User: The target is an SseB N-terminal domain-containing protein from Streptomyces: MTPPEPHAHGGRAHHDRARPPRPHTLAQPTEALLSTSPLPEAAESEHDQPLTLAILRRLVGNDWARLPGSTLVVLSADPEGNGYSPFSTYERARYAPEDDGLRGEVYPLESELANDPDLRRLFPQIPDNAVAALVIYPLG

The starting design is this minibinder: RRRRRVVVVLRVVDEDGDEYEFEAVLVEERNPRTGRIYVLVWYELRRAETGEVVARGPFPLRGPLDEDFLERLRARILDVIARAKRRRRRR

Structure prediction before any mutation:
């Protein structure tokens, strides 16, 4: 159902029929539907592309372009959603994905290993499948 | 160079009584945008009895390397252990 064209967004949306922003927030009897299981996790696995800087730039420039600059970026504190925390810091590193594509290990840069025998002992070899990565750490 | 660097080896016992060895290189880092000091911890966590590596990688902690740092580090190591155990448990 394509209501009367979104490109008229310059004006105000006075029309209920143009769908005030609640077509998906409209109160169909969705609370019972909301209790249904999230079976689509398998589909999300099939579509797992890693977030790259190229994809991130596209999100910032397109999907998020109209968000206020004060919009907070919040990170999940773990993969199971047990908590949320804002950004703390980042590091450049190497990332070696495991076969499942959902996990991996982080290694120091070779330049850091070259100058640090103790670090080299802990990380004797960066795996051949490791790629350049930017690691983003949550505050908490 | 201005960054402090420390190597540690710690024995840690979790709430279940299981023993681990935590070996790490601790590096003070300065955030180039804010100037604040944090400690990047590059570590390997092993079961004490077997030597099996159960986790490795980095995490940051609030700096500097001061008297209270080891307490913050031990608390984080316990969280790392708990997370590693959740990954290995059958439910």
């Amino acid at each position: 159902m394509t209501p009367p064209e979104p490109h008229a967004h310059g004006g105000r949306a006075h029309h209920d029929r143009a769908r005030p922003p609640r077509p998906h927030t409209l109160a169909q009897p969705t609370e019972a539907l909301l209790s249904t299981s999230p079976l689509p996790e398998a589909a999300e696995s099939e579509h797992d592309q890693p977030l790259t800087l190229a994809i991130l730039r596209r999100l910032v420039g397109n999907d998020w372009a109209r968000l206020p600059g004060s919009t907070l970026v919040v990170l999940s504190a773990d993969p199971e959603g047990n908590g949320y925390s804002p950004f703390s810091t980042y590091e450049r590193a190497r990332y070696a994905p495991e076969d499942d594509g959902l996990r991996g290990e982080v290694y120091p840069l070779e330049s850091e290993l070259a100058n640090d025998p103790d670090l080299r002992r802990l990380f004797p070899q960066i795996p051949d499948n490791a790629v350049a990565a930017l690691v983003i750490y949550p505050l908490g | 160079r201005r960054r402090r660097r420390v190597v540690v080896v710690l024995r840690v016992v979790d709430e279940d009584g299981d023993e681990y060895e935590f070996e790490a290189v601790l590096v003070e880092e300065r955030n180039p945008r804010t100037g604040r000091i944090y400690v990047l911890v590059w570590y390997e966590l092993r079961r004490a009895e077997t030597g099996e590596v159960v986790a490795r990688g980095p995490f940051p902690l609030r700096g500097p390397l001061d008297e209270d740092f080891l307490e913050r580090l031990r608390a984080r190591i316990l969280d790392v252990i708990a997370r590693a155990k959740r990954r290995r448990r059958r439910r």

How does it sit?

Reply: It lays a four-stranded sheet against the target. Binder R5, V7, E23 and V25 meet the target helix carrying D118, L119, R121 and L122. Binder W42, R56 and P58 lie around target V106, Y107 and F123, while binder Y38, L40 and P60 cover target T89, E91 and Y137. All structures and outcomes here come from a structural model: they are plausible predictions, unverified by measurement.

User: What does P60L do?

Reply: It ranks higher and becomes the running best. In strand 4, proline touches target T89 and Y137, whereas leucine keeps only Y137. Leucine may fit that ring better, and it restores a backbone NH to the strand.

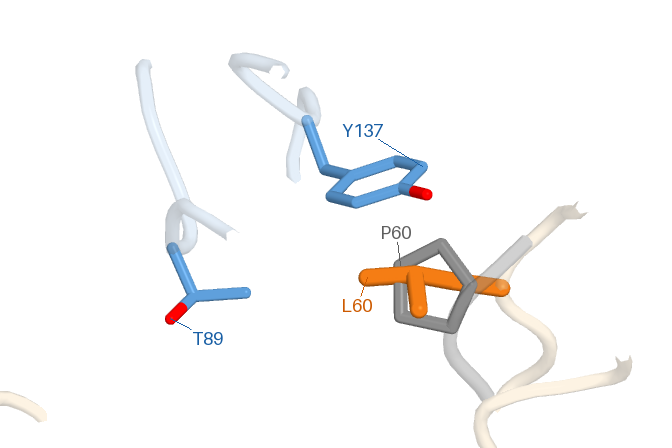
P60L beside target T89 and Y137, with the old side chain gray, the new one orange and target residues blue. In every panel, a dashed line is a polar contact in that particular model; the text follows the consensus of the predictions, so the two can differ.

User: And E23D/V25T/R56E?

Reply: This mutant ranks far lower, and the model cannot place it reliably. Binder E23 had paired with target R121, V25 had rested on D118 and L119, and R56 on Y107 and F123. A shorter acid, a more polar side chain and a charge reversal could each contribute.

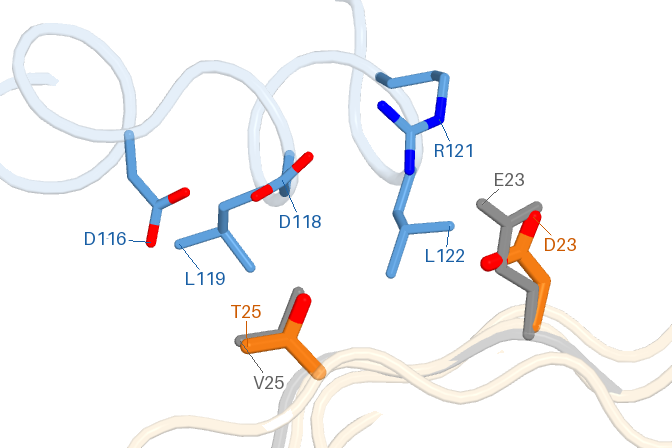
V25T and E23D overlaid on the earlier pose, near target D118, L119, R121 and L122.

User: What about A24S/W42T/L60I?

Reply: It is a far poorer predicted binder, with no dependable pose. Binder A24 only grazed target L122, but W42 spanned V106, Y107, P108, L119 and F123, and L60 met Y137. Threonine's small size is a plausible cause, though the edits cannot be separated.

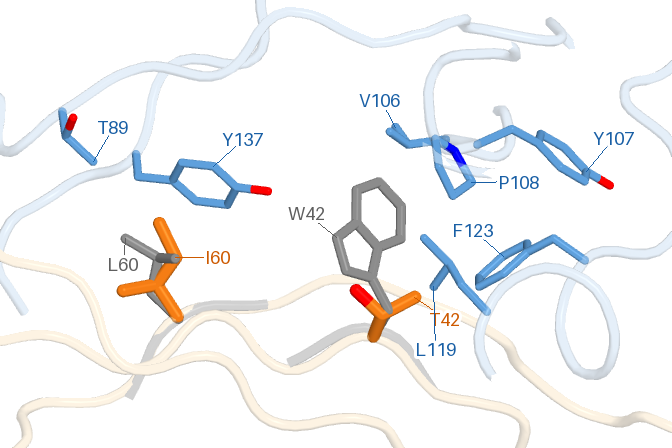
W42T and L60I overlaid on the earlier pose, near target V106, Y107, P108, L119, F123 and Y137.

User: How does L40H fare?

Reply: It is predicted to improve binding and joins P60L in the running best. Leucine in strand 3 merely rests against target E91, while histidine hydrogen-bonds to it. A polar partner probably suits this acid better, even though binder Y38 loses its own bond to E91 and its contact with T89.

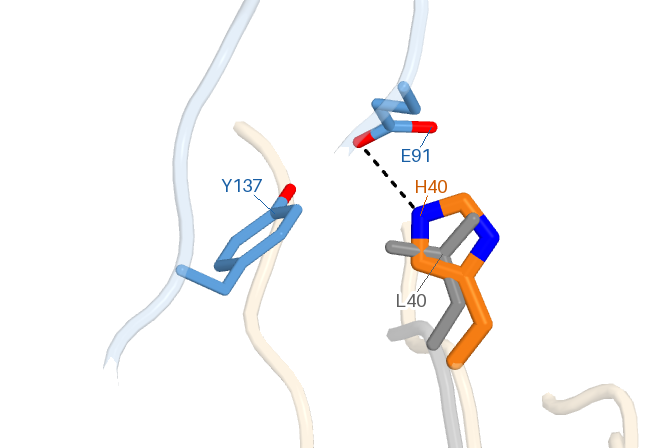
L40H with target E91 and Y137.

User: What happens with V25K/W42N/L60P?

Reply: The mutant ranks far lower. Binder K25 leaves target D118 and L119 for a salt bridge with D116, N42 keeps only L119 and F123, and P60 still touches Y137. The pose moves and binder R5 loses its bridges to D116 and D118, so the new charge pair apparently cannot offset the losses.

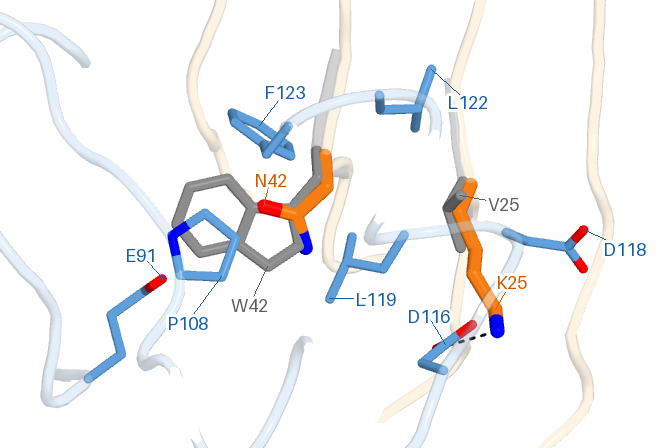
W42N and V25K near target P108, D116, D118, L119 and F123.

User: And W42R alone?

Reply: It ranks about level, so the running best keeps W42. Arginine gives up target V106, Y107 and P108, but still lies on L119 and F123 and adds a salt bridge with E112. The bridge may compensate for the lost aromatic surface.

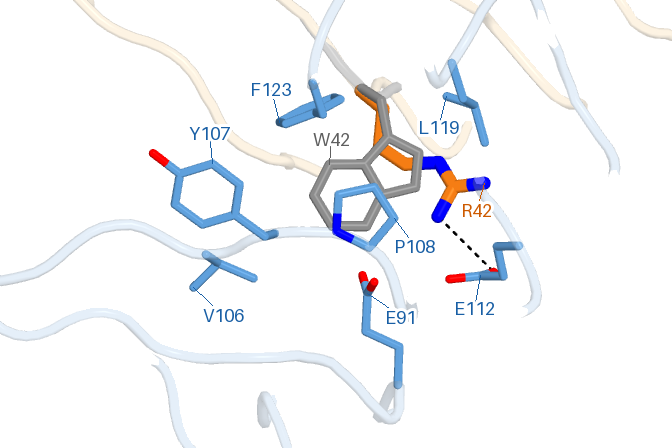
W42R among target V106, Y107, P108, E112, L119 and F123.

User: What does V7E/E23Y/R56H do?

Reply: It is expected to hurt badly. Binder E7, in strand 1, pairs with target R121 but puts negative charge beside D118. Y23 loses the original R121 bridge and hardly reaches L122, while H56 keeps arginine's neighbors. The charge changes are the likelier culprits.

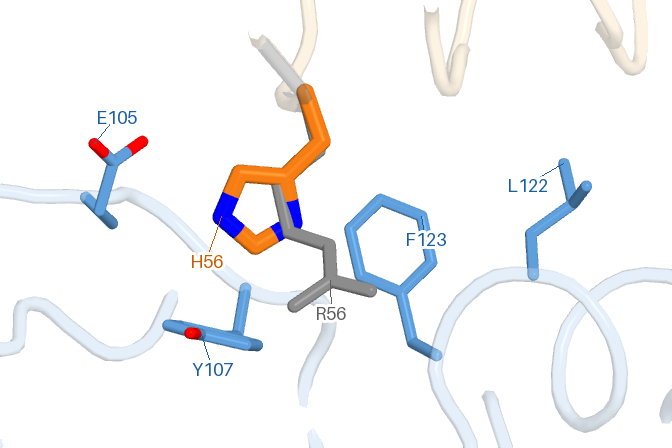
R56H beside target E105, Y107 and F123.

User: How about H40I/P58A/L60P?

Reply: That is a much poorer predicted binder, and its pose shifts. Binder I40 touches target E91 and Y137 but cannot make histidine's hydrogen bond, A58 nearly loses V106, and P60 regains T89. Two of these edits remove side chains that ranked higher earlier, which may explain much of the drop.

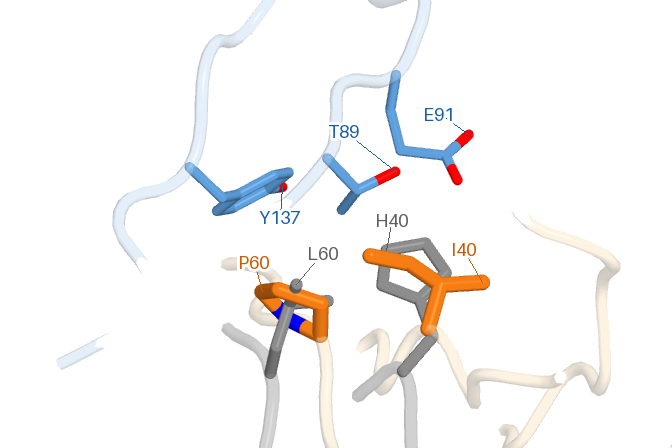
H40I and L60P near target T89, E91 and Y137.

User: And W42V?

Reply: It ranks lower. Like arginine, valine keeps target L119 and F123 and loses V106, Y107 and P108, but it offers E112 nothing. The position seems to need either broad packing or a long reach to that acid.

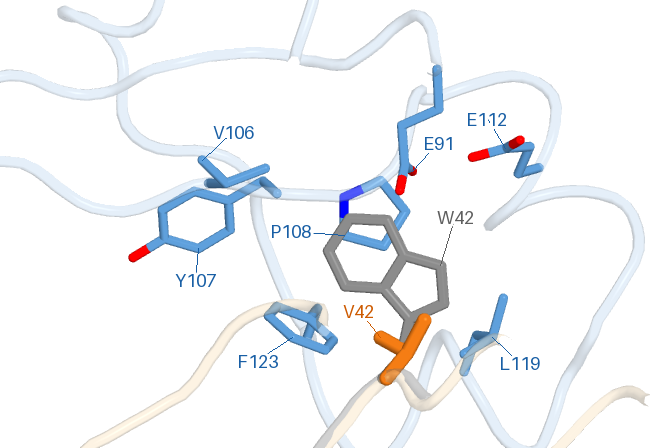
W42V among target V106, Y107, P108, E112, L119 and F123.

User: What about E23R/A24L/R56L?

Reply: It is predicted to impair binding severely, and the binder shifts. Binder R23 still touches target L122 but loses the R121 bridge, L24 only brushes L122, and L56 keeps E105, Y107 and F123. Reversing the charge near R121 might contribute, but no edit is isolated.

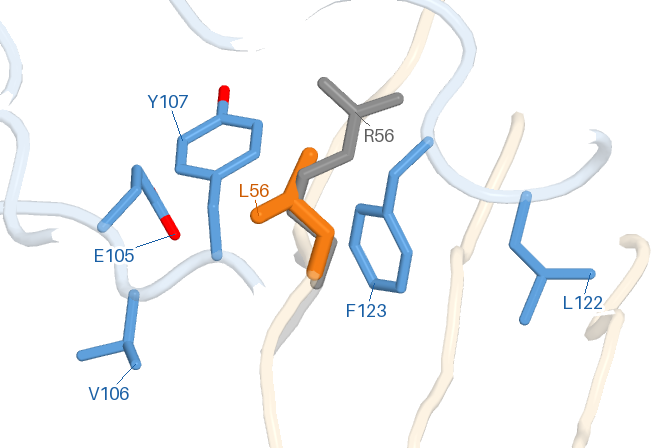
R56L beside target E105, Y107 and F123.

User: How does L60V compare?

Reply: It ranks lower. Valine keeps target Y137 and adds T89, but binder N31 and R33 lose their hydrogen bonds to target S88 and the F87 backbone. The shorter side chain may seat this edge of the sheet differently.

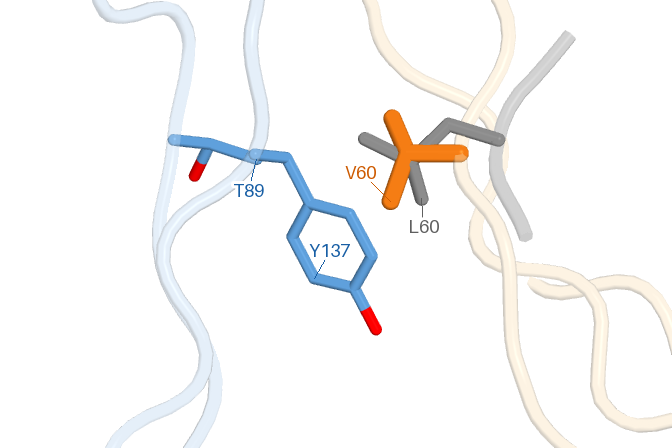
L60V with target T89 and Y137.

User: And H40N/F59N/R87I?

Reply: This is expected to hurt. Binder N40 still hydrogen-bonds to target E91, N59 loses a faint contact with Y137, and I87 touches R103 without arginine's repulsion. These contacts do not readily explain the decline.

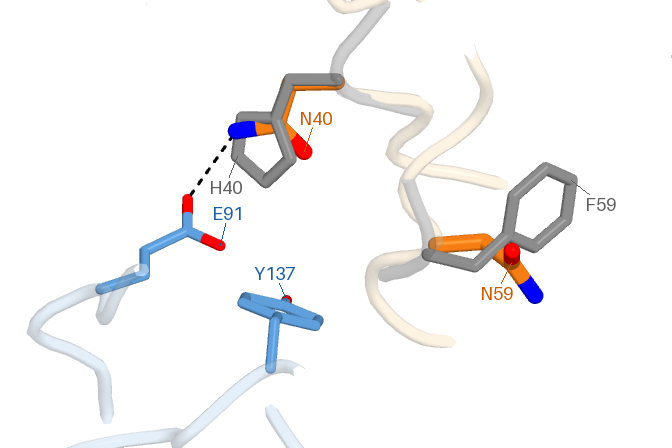
H40N and F59N near target E91 and Y137.

User: What does A75P do?

Reply: The rank hardly changes, and the edit is not kept. This position in the binder's helix makes no lasting target contact before or after, which may be why even a helix-straining proline matters little.

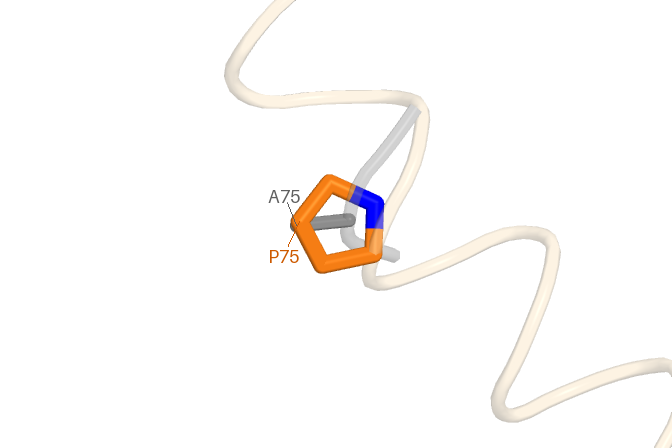
A75P, with no target residue near enough to draw.

User: What about R87K?

Reply: It is an equally good predicted binder and is not carried forward. Near the helix end, arginine sits against the like-charged target R103, whereas lysine pairs with E98. That looks favorable, but the pair may be too exposed to count for much.

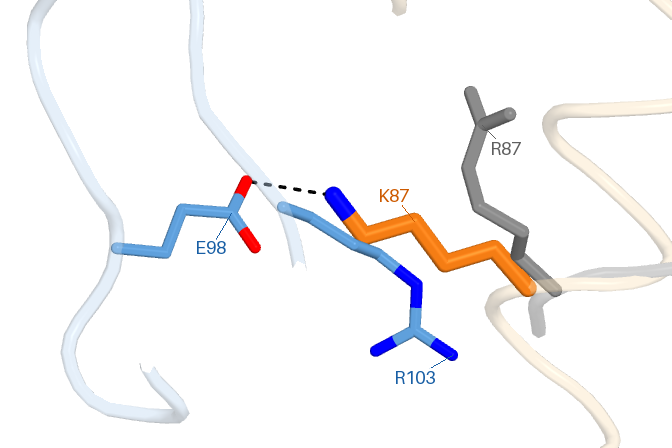
R87K with target E98 and R103.

User: How does W42R/E44A/R62N fare?

Reply: It ranks higher, and all three edits enter the running best. Binder R42 again trades part of tryptophan's packing for the bridge to target E112. A44 settles on L122, which glutamate only skimmed, and N62 hydrogen-bonds to the L139 backbone, where arginine had no stable contact. Binder R56 also gains a bond to the L122 backbone. Since W42R alone is neutral, the gain probably needs one or both other edits.

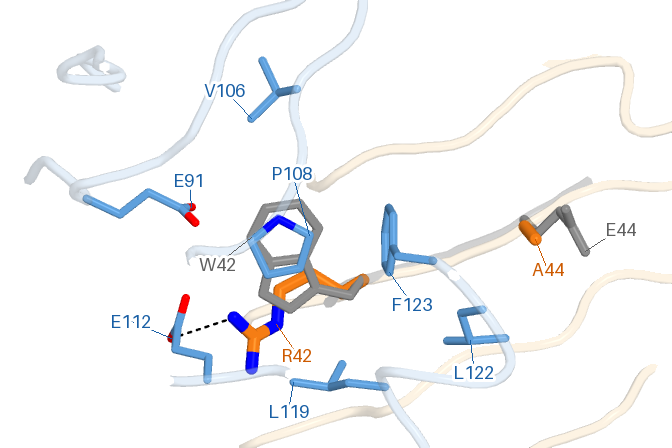
W42R and E44A near target E112, L119, L122 and F123.

User: And N31D?

Reply: Predicted binding is about unchanged, so N31 stays. Aspartate in strand 2 loses asparagine's hydrogen bonds to target S88, and binder R33 loses its bond to the F87 backbone, while binder R36 gains contact with L139. Those bonds seem dispensable here.

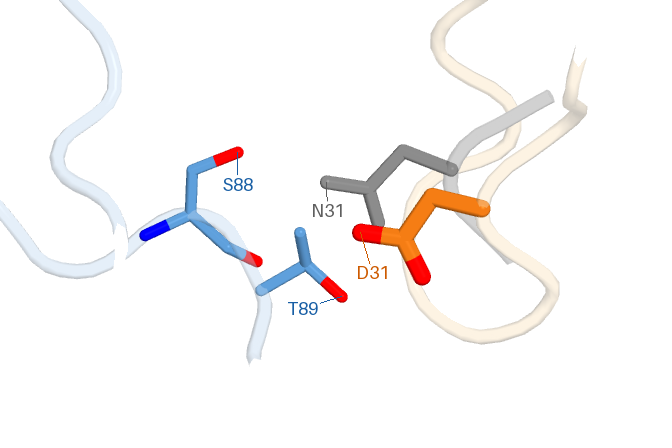
N31D beside target S88 and T89.

User: What does E23G do?

Reply: It ranks much the same and is not adopted. Glycine drops the bridge to target R121 and scarcely touches L122. The bridge thus appears optional in this design, which cautions against blaming its loss for the earlier combined mutants.

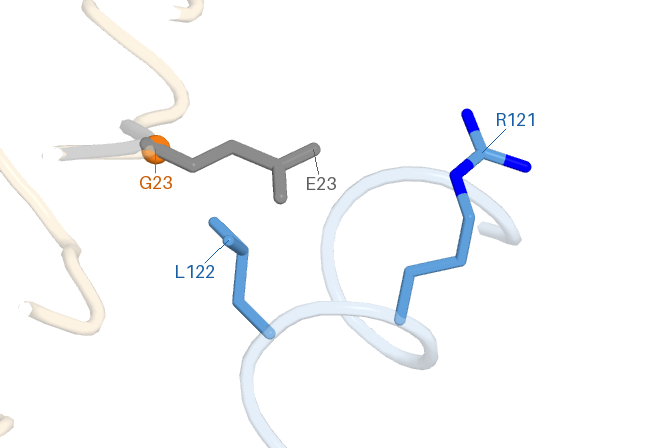
E23G with target R121 and L122.

User: Which design comes out best, and what does this target want?

Reply: The best carries P60L/L40H/W42R/E44A/R62N and ranks far above the start, with a confidently predicted interface: RRRRRVVVVLRVVDEDGDEYEFEAVLVEERNPRTGRIYVHVRYALRRAETGEVVARGPFLLNGPLDEDFLERLRARILDVIARAKRRRRRR

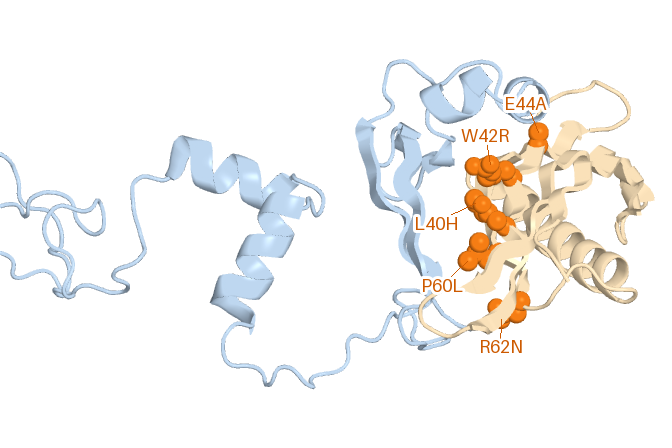
The final complex, target pale blue and binder pale orange, with side chains that differ from the start as orange spheres.

The predictions favor leucine at binder position 60 against target Y137, and histidine at 40 bonding to E91. Position 42 wants a large side chain over target L119 and F123, either tryptophan or an arginine reaching E112. Alanine at 44 on target L122 and asparagine at 62 by the L139 backbone are favored as part of a group.

Binder R5, V7 and V25 against the target helix, and R56 and P58 near Y107 and V106, are worth retaining, though none is tested alone. Positions 23, 31, 75 and 87 each tolerate the single edit tried. The predictions argue against valine at 42 or 60, proline at 60 and, less certainly, an acid beside target D118.